# Design review of a minibinder against CesT

The starting design was a 69-residue minibinder that laid two helices against the N-terminal helix of the Tir chaperone protein CesT, from Gammaproteobacteria.

Target sequence: MLTLTSYLHVLLRKLGLPFSENMGDDGIFSLKVDNFTYHFKVRGEKYLVIYSLVDASDTIVKECMSNILDMNHFSDEEHSPVFAYDNSARQFLIWNRQKAYDINDGSVLPQLEAIMAANEAIATLITHGKKELDAVVLGIKPQHMGIRC

Starting design: SKDQTIEEIMQVLELLIKGGFEDEDFEWFVEYYVTEEQLEELEEYYDESEDNEIFKRAIDRMRKIGLLN

The two are predicted to dock like this:
């Protein structure tokens, strides 16, 4: 079965997005927007996956974990992001997917926008968590008050 | 580019038709991903594809553009 990587290539080119190509066996296309990098890949010959790596230390992510995991709650959105951990890479990521045979130029951008919104939400939570953690370490806030992201 | 089977190329061409892609997109895909040998092979599938209207539309489009005979 076709990986549909070449179809994804045509789609991304038609959208005019300035992506970089990973032309190895994996066929990953990458796009940098502001401070985030988004990766596009056809997976298992069935799904377009868009994913982004969470750029934060394990410590701060763990302090914000319950707030971040709230994003995985029930959603009516077709492109709901999934917050996950790649155990072998020791790397947190967010991703979503859609069926590769259904993709077109009108369906890729909403999928990307959903991941972009999730990245911004996580970055906000992490920034607030860093400020709270710094306050605890400096003795400005008692540790028992918890970290509010 | 990756090596693609003729069946994979046929599937992409059908998706280009369903997606309403322009002549330039067909030209680029064929130039970048399809070999001359595979173009000849597509013509054989056209002659044998009685029930695949989407594939036949893709081939007819390629002929109109000048990518096939």
């Amino acid at each position: 079965m076709l990986t549909l990587t070449s179809y994804l290539h045509v789609l991304l080119r038609k959208l005019g997005l300035p992506f970089s190509e990973n032309m190895g066996d994996d066929g990953i296309f990458s796009l940098k927007v502001d401070n985030f990098t988004y990766h596009f890949k056809v997976r298992g010959e069935k799904y377009l996956v868009i994913y982004s790596l969470v750029d934060a230390s394990d410590t701060i992510v763990k302090e914000c974990m319950s707030n971040i995991l709230d994003m995985n709650h029930f959603s009516d959105e077709e492109h709901s992001p999934v917050f996950a951990y790649d155990n072998s890479a020791r790397q947190f990521l967010i991703w979503n997917r859609q069926k590769a045979y259904d993709i077109n130029d009108g369906s890729v951008l909403p999928q990307l926008e959903a991941i972009m919104a999730a990245n911004e939400a996580i970055a906000t939570l992490i920034t607030h968590g860093k400020k709270e953690l710094d306050a605890v370490v400096l003795g400005i806030k008692p540790q028992h008050m918890g970290i509010r992201c | 580019s990756k090596d693609q089977t003729i069946e994979e190329i046929m599937q992409v061409l059908e998706l280009l038709i369903k997606g309403g892609f322009e002549d330039e997109d067909f030209e680029w895909f064929v130039e970048y991903y399809v070999t001359e040998e595979q173009l000849e092979e597509l013509e054989e599938y056209y002659d044998e594809s009685e029930d695949n209207e989407i594939f036949k539309r893709a081939i007819d489009r390629m002929r109109k553009i000048g990518l096939l005979n």

All structures and binding effects described here were computed, not measured.

On the binder's first helix, E8 and Q11 rested against target L2, while V12, L15 and L16 gathered around target Y7, with L15 also reaching target Y101 and L16 target V10. Binder F21, in the connecting loop, touched target Y7, V10, L11 and K14. On the second helix, W28, F29, Y32 and Y33 together covered target S6, H9, V10 and R13, and binder E24 and D25 formed salt bridges with target R13 and K14, respectively. Near the binder's N-terminus, Q4 hydrogen-bonded to target S6.

Each replacement was made in the best binder so far, called the template, and judged against it.

Design 1. In silico, V12G greatly lowered affinity for the target. The first-helix valine had leaned against target Y7, and with glycine the binder could not be placed reliably. Glycine removes nonpolar surface and tends to loosen helices, and either effect may have contributed.

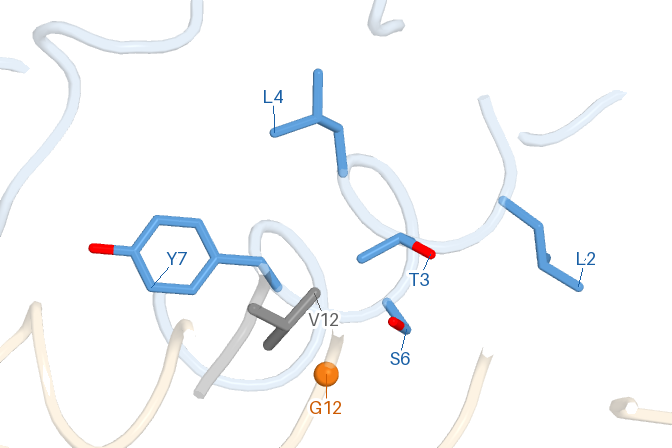
V12G beside target T3, S6 and Y7, with the old side chain in gray, the new residue in orange and target residues in blue. These views use one predicted model apiece and draw its polar contacts as dashes; some don't hold up in repeat predictions, and the text doesn't count them.

Design 2. The W28T variant was predicted to bind less tightly than the template. From the second helix, tryptophan had spanned target H9, V10 and R13, whereas threonine reached only R13. The small side chain probably left too much of this patch uncovered.

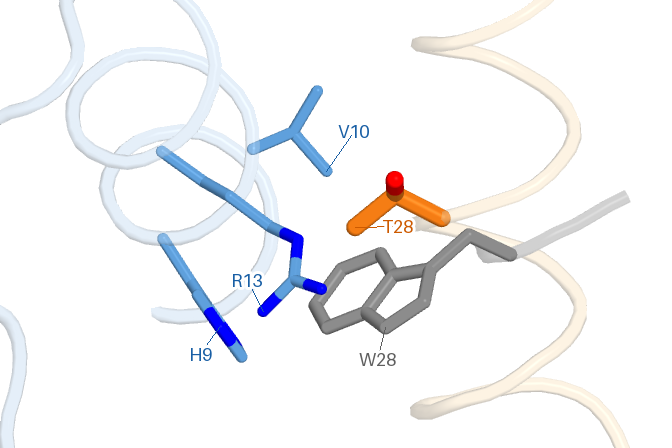
W28T with target H9, V10 and R13.

Design 3. The modelled interaction of the W28Y variant lost strength against the template. Tyrosine stayed against target H9 and R13 and added a hydrogen bond to H9, but gave up V10. Binder D25 picked up target V10, and binder E8 shifted from target L2 to T3. The new bond apparently did not make up for the broader indole ring.

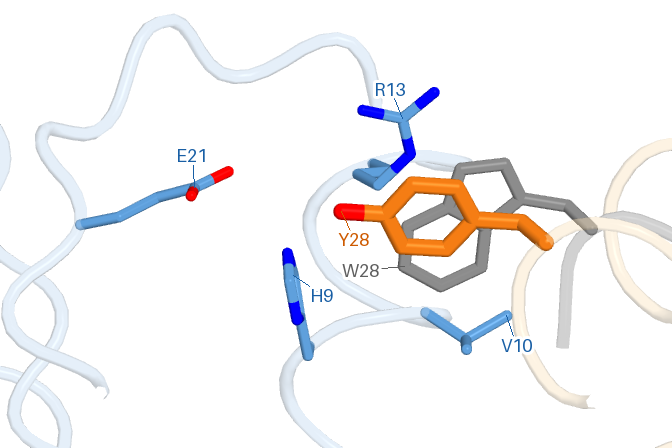
W28Y with target H9, V10, R13 and E21.

Design 4. W28Q sharply lowered computed affinity. Glutamine touched and hydrogen-bonded to target R13 but left H9 and V10. Binder D25 again met target V10, and binder E8 lost target L2. Every replacement of W28 had surrendered its contact with target V10, suggesting that the reach of the large ring mattered.

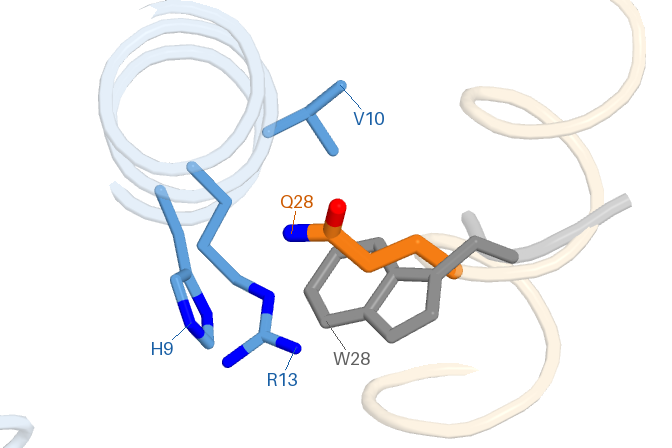
W28Q with target H9, V10 and R13.

Design 5. The F29M variant was expected to bind far less tightly than the template. Phenylalanine on the second helix had lain against target S6 and V10, and methionine yielded no dependable bound arrangement. A flexible chain, though still hydrophobic, may have lacked the shape that the rigid ring supplied.

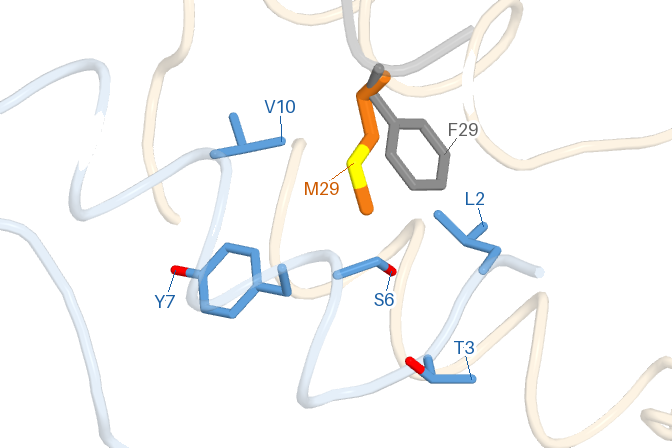
F29M near target S6, Y7 and V10.

Design 6. With L15G, the predicted interaction became much weaker than the template's. Leucine had joined the first helix to target Y7 and Y101, and without it the binder's position was uncertain. Loss of nonpolar contact with these rings, a less stable helix, or both could have been responsible.

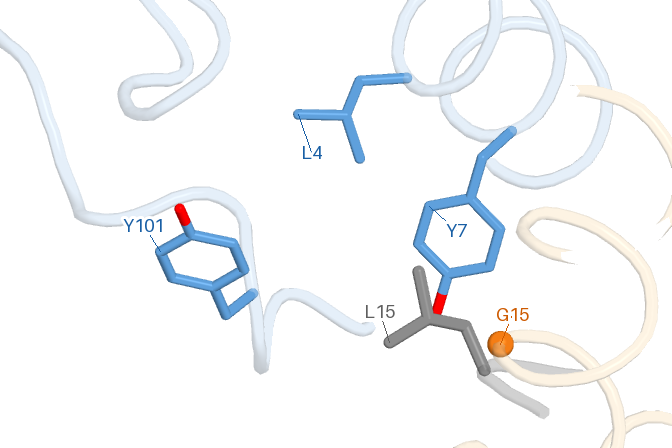
L15G near target L4, Y7 and Y101.

Design 7. In the calculations, L15F lowered affinity. Phenylalanine retained target Y7 and Y101 and added target T3 and L4. Binder Q11 and V12 also gained target T3, but V12 left target Y7 and binder E8 left target L2. The bulkier ring seemed to win its contacts by disturbing how the first helix sat.

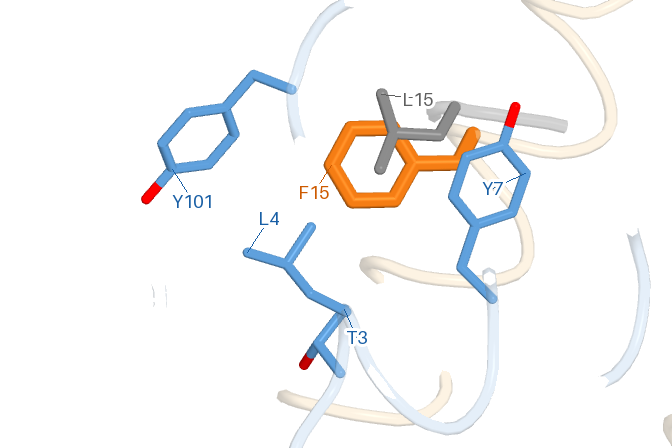
L15F with target T3, L4, Y7 and Y101.

Design 8. The E8Y variant was predicted to hold the target less tightly than the template did. Glutamate, early in the first helix, had rested against target L2, while tyrosine met T3 instead. Trading a leucine's nonpolar surface for a smaller, more polar threonine was a plausible cost.

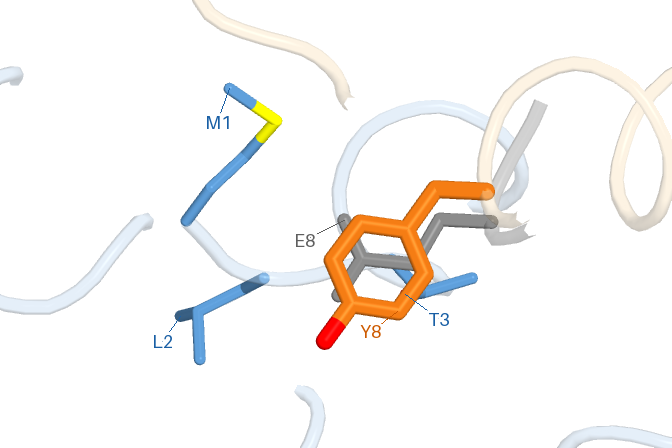
E8Y with target M1, L2 and T3.

Design 9. The modelled interaction of the L15M variant kept roughly the template's strength. Methionine preserved the contacts with target Y7 and Y101 and added target L4, while binder Q11 reached target Y101. A nonpolar chain of about leucine's size appeared sufficient, but it brought no clear advantage and leucine stayed.

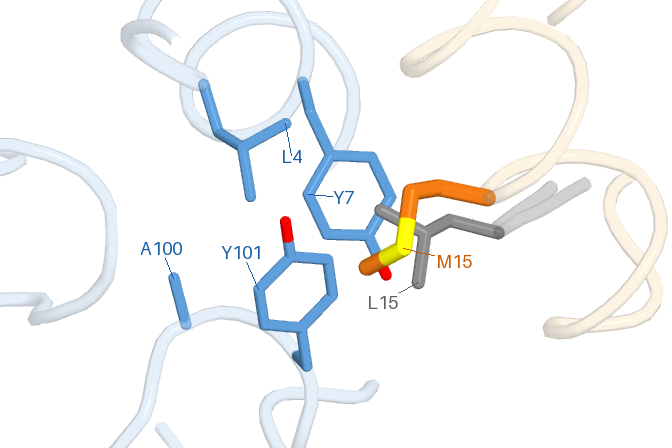
L15M with target L4, Y7, A100 and Y101.

Design 10. In silico, E8K reduced affinity. Like tyrosine, lysine exchanged target L2 for T3. Binder V12 also gained target T3, and binder Q4 lost its hydrogen bond to target S6. Since a neutral and a positive replacement both fell short, the missing L2 contact or the missing carboxylate may have been the shared cause.

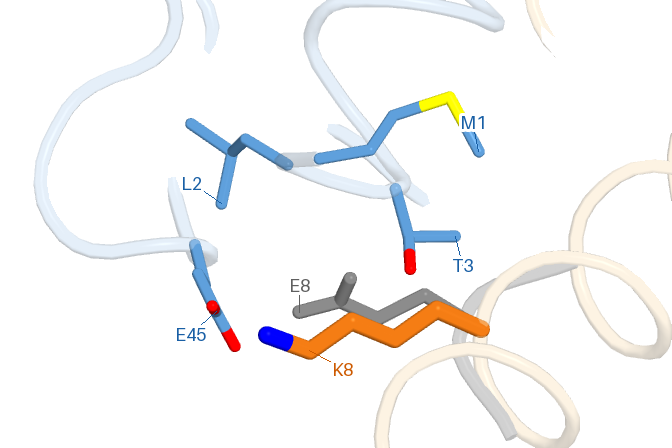
E8K with target M1, L2, T3 and E45.

Design 11. The D25E variant was expected to bind about as well as the template. The second-helix aspartate's salt bridge with target K14 gave way to glutamate lying along target V10 and K14. Contact from the longer chain perhaps offset the lost charge pairing. Aspartate was retained.

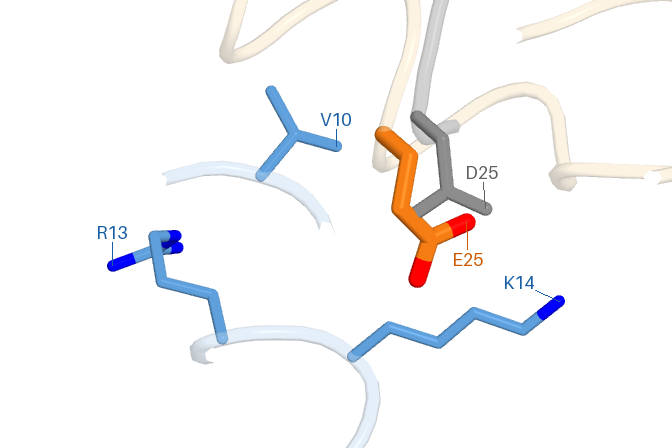
D25E with target V10, R13 and K14.

Design 12. The computed interaction of the V12I variant lost a great deal of strength. Isoleucine touched target Y7 just as valine had, and binder E8 moved from target L2 to T3. The extra carbon may have nudged the helix, but the contacts did not explain so large a loss.

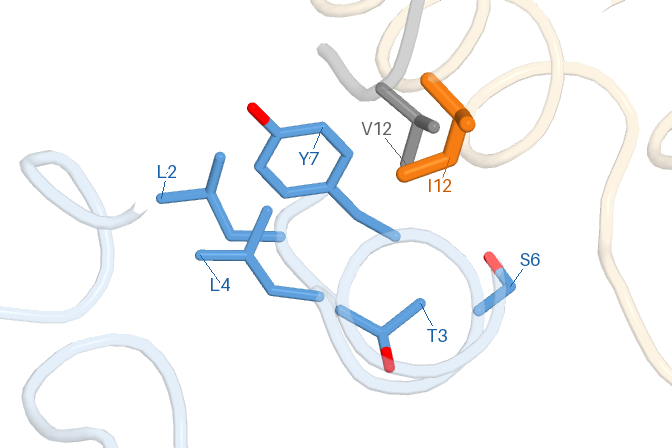
V12I near target L2, T3, S6 and Y7.

Design 13. L16M raised predicted affinity for the target. Methionine met the same target residues as leucine, Y7 and V10, while binder Q11 gained contact with target Y101 and binder D25 settled against target K14. An unbranched, flexible chain may have fitted this hydrophobic surface more comfortably. The L16M design became the template.

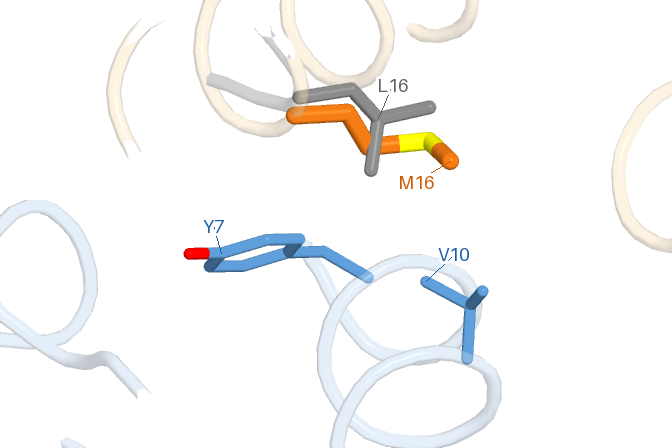
L16M with target Y7 and V10.

Design 14. The Q4L variant was predicted to bind more tightly than the template. Leucine gave up the hydrogen bond to target S6 and instead lay against both S6 and L2. Binder E8 gained target M1 and a hydrogen bond to the backbone of target L2. Binder Q11 left target Y101 to hydrogen-bond with T3, and binder V12 lost target Y7. Nonpolar cover for target L2 probably helped seat this end of the binder, and Q4L was carried forward with L16M.

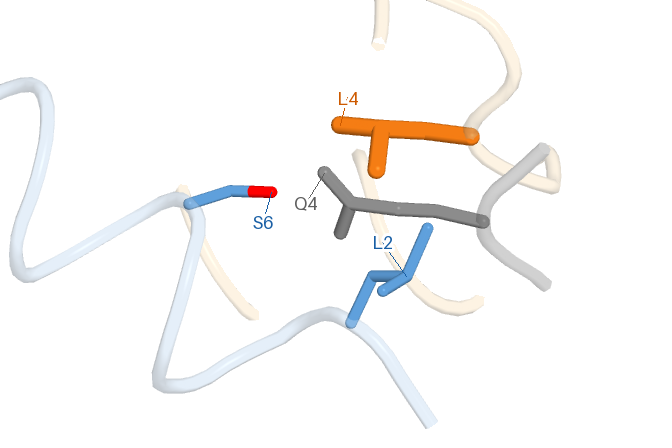
Q4L with target L2 and S6.

Design 15. With E8Y made on this template, the modelled interaction weakened greatly. Tyrosine kept target M1 and found T3, but lost both the contact with L2 and the hydrogen bond to its backbone. Binder L4 also came away from target S6. The penalty was larger than in design 8, plausibly because glutamate now had a backbone bond to lose.

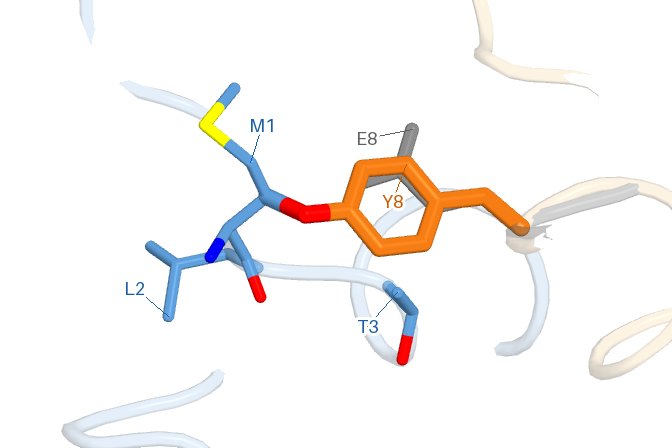
E8Y beside target M1, L2 and T3.

Design 16. In silico, F21L raised affinity. The loop phenylalanine had touched target Y7, V10, L11 and K14, and leucine kept only Y7 and L11. Meanwhile binder E22 formed a salt bridge with target K14, binder V12 regained target Y7, and the backbone of binder L15 hydrogen-bonded to that tyrosine. The smaller side chain seemed to make room for its neighbours. F21L joined the template.

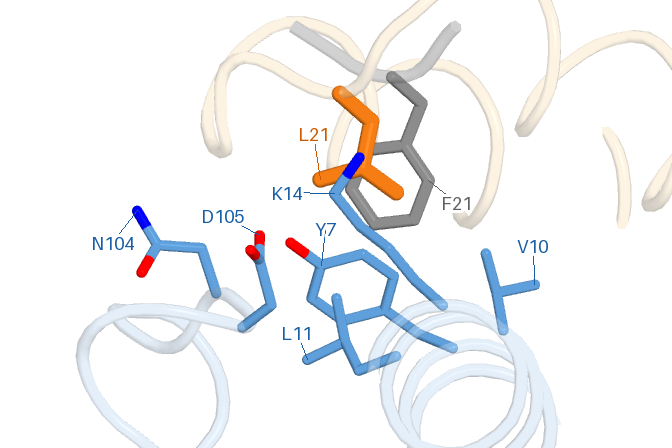
F21L with target Y7, V10, L11 and K14.

Design 17. The V12H variant was expected to bind less tightly than the template. Valine had sat against target T3 and Y7, whereas histidine touched S6 and Y7 and hydrogen-bonded to S6. Binder E8 gained a backbone hydrogen bond to target T3, but binder M16 lost target V10. The polar gains apparently did not compensate for a poorer nonpolar fit.

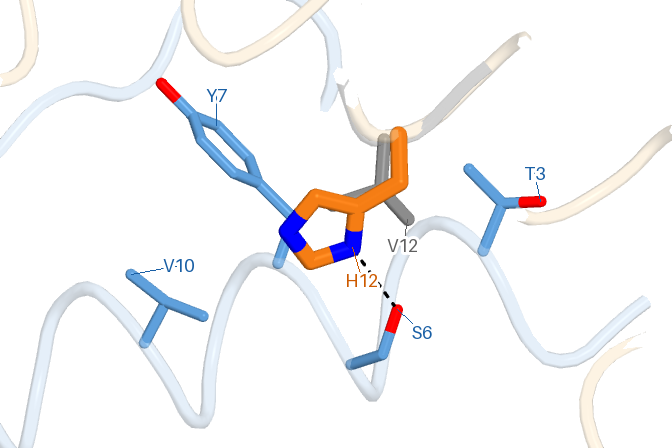
V12H with target T3, S6, Y7 and V10.

Design 18. The predicted interaction of the D25Y variant was far weaker than the template's. Tyrosine still lay against target K14 but could not form the salt bridge, and binder L21 lost target Y7. Because glutamate had been tolerated without that bridge, the ring's bulk or the absence of negative charge was the likelier cause.

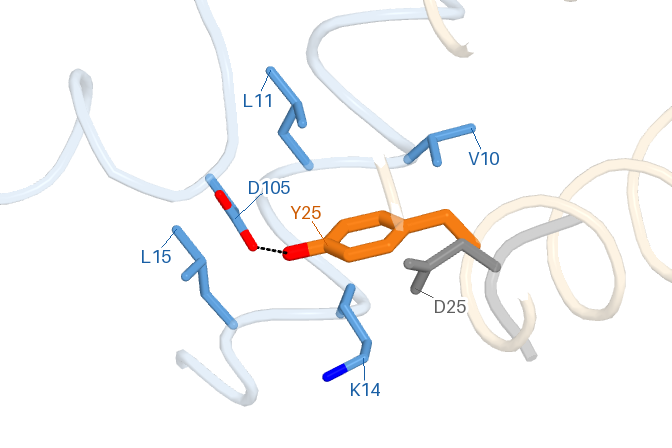
D25Y near target V10, L11 and K14.

Design 19. D25E, repeated on this template, left computed affinity about unchanged. Glutamate again rested along target V10 and K14 without the salt bridge. Binder M16 lost target V10, and binder E22 lost its own bridge to target K14. The contacts did not show why these losses cost so little. Aspartate stayed.

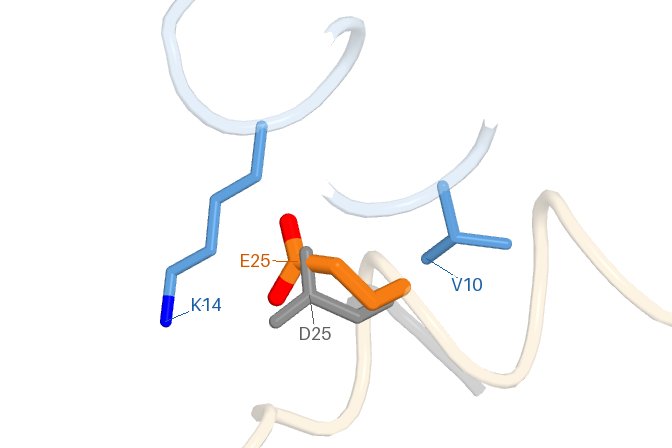
D25E beside target V10 and K14.

The best design overall was design 16, Q4L/L16M/F21L, which had a confidently modelled interface and was predicted to bind far more tightly than the starting design.

Final design: SKDLTIEEIMQVLELMIKGGLEDEDFEWFVEYYVTEEQLEELEEYYDESEDNEIFKRAIDRMRKIGLLN

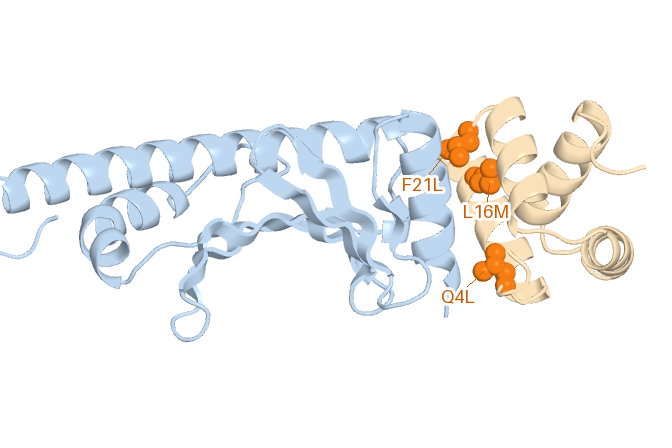
The final complex, with the target in pale blue, the binder in pale orange and the Q4L/L16M/F21L side chains as orange spheres.

The predictions favored a closely fitted, largely hydrophobic face against the target's N-terminal helix. Around target Y7, V10, L11 and Y101, this meant valine at binder position 12, leucine or methionine at 15, methionine at 16 and leucine at 21. On the binder's second helix, they favored tryptophan at 28 across target H9, V10 and R13, and phenylalanine at 29 against target V10. Binder Y32 and Y33 also met target H9 but were never varied. At the ends of the interface, the preferred binder residues were leucine at 4 and glutamate at 8 beside target L2, and either acidic residue at 25 beside target K14.

The predictions disfavored glycine at binder positions 12 and 15, isoleucine or histidine at 12, aromatic rings at 8, 15 and 25, lysine at 8, and smaller side chains at 28 and 29. New contacts or hydrogen bonds at the replaced residue were a poor guide by themselves, and had to be weighed against what the rest of the interface gained or lost.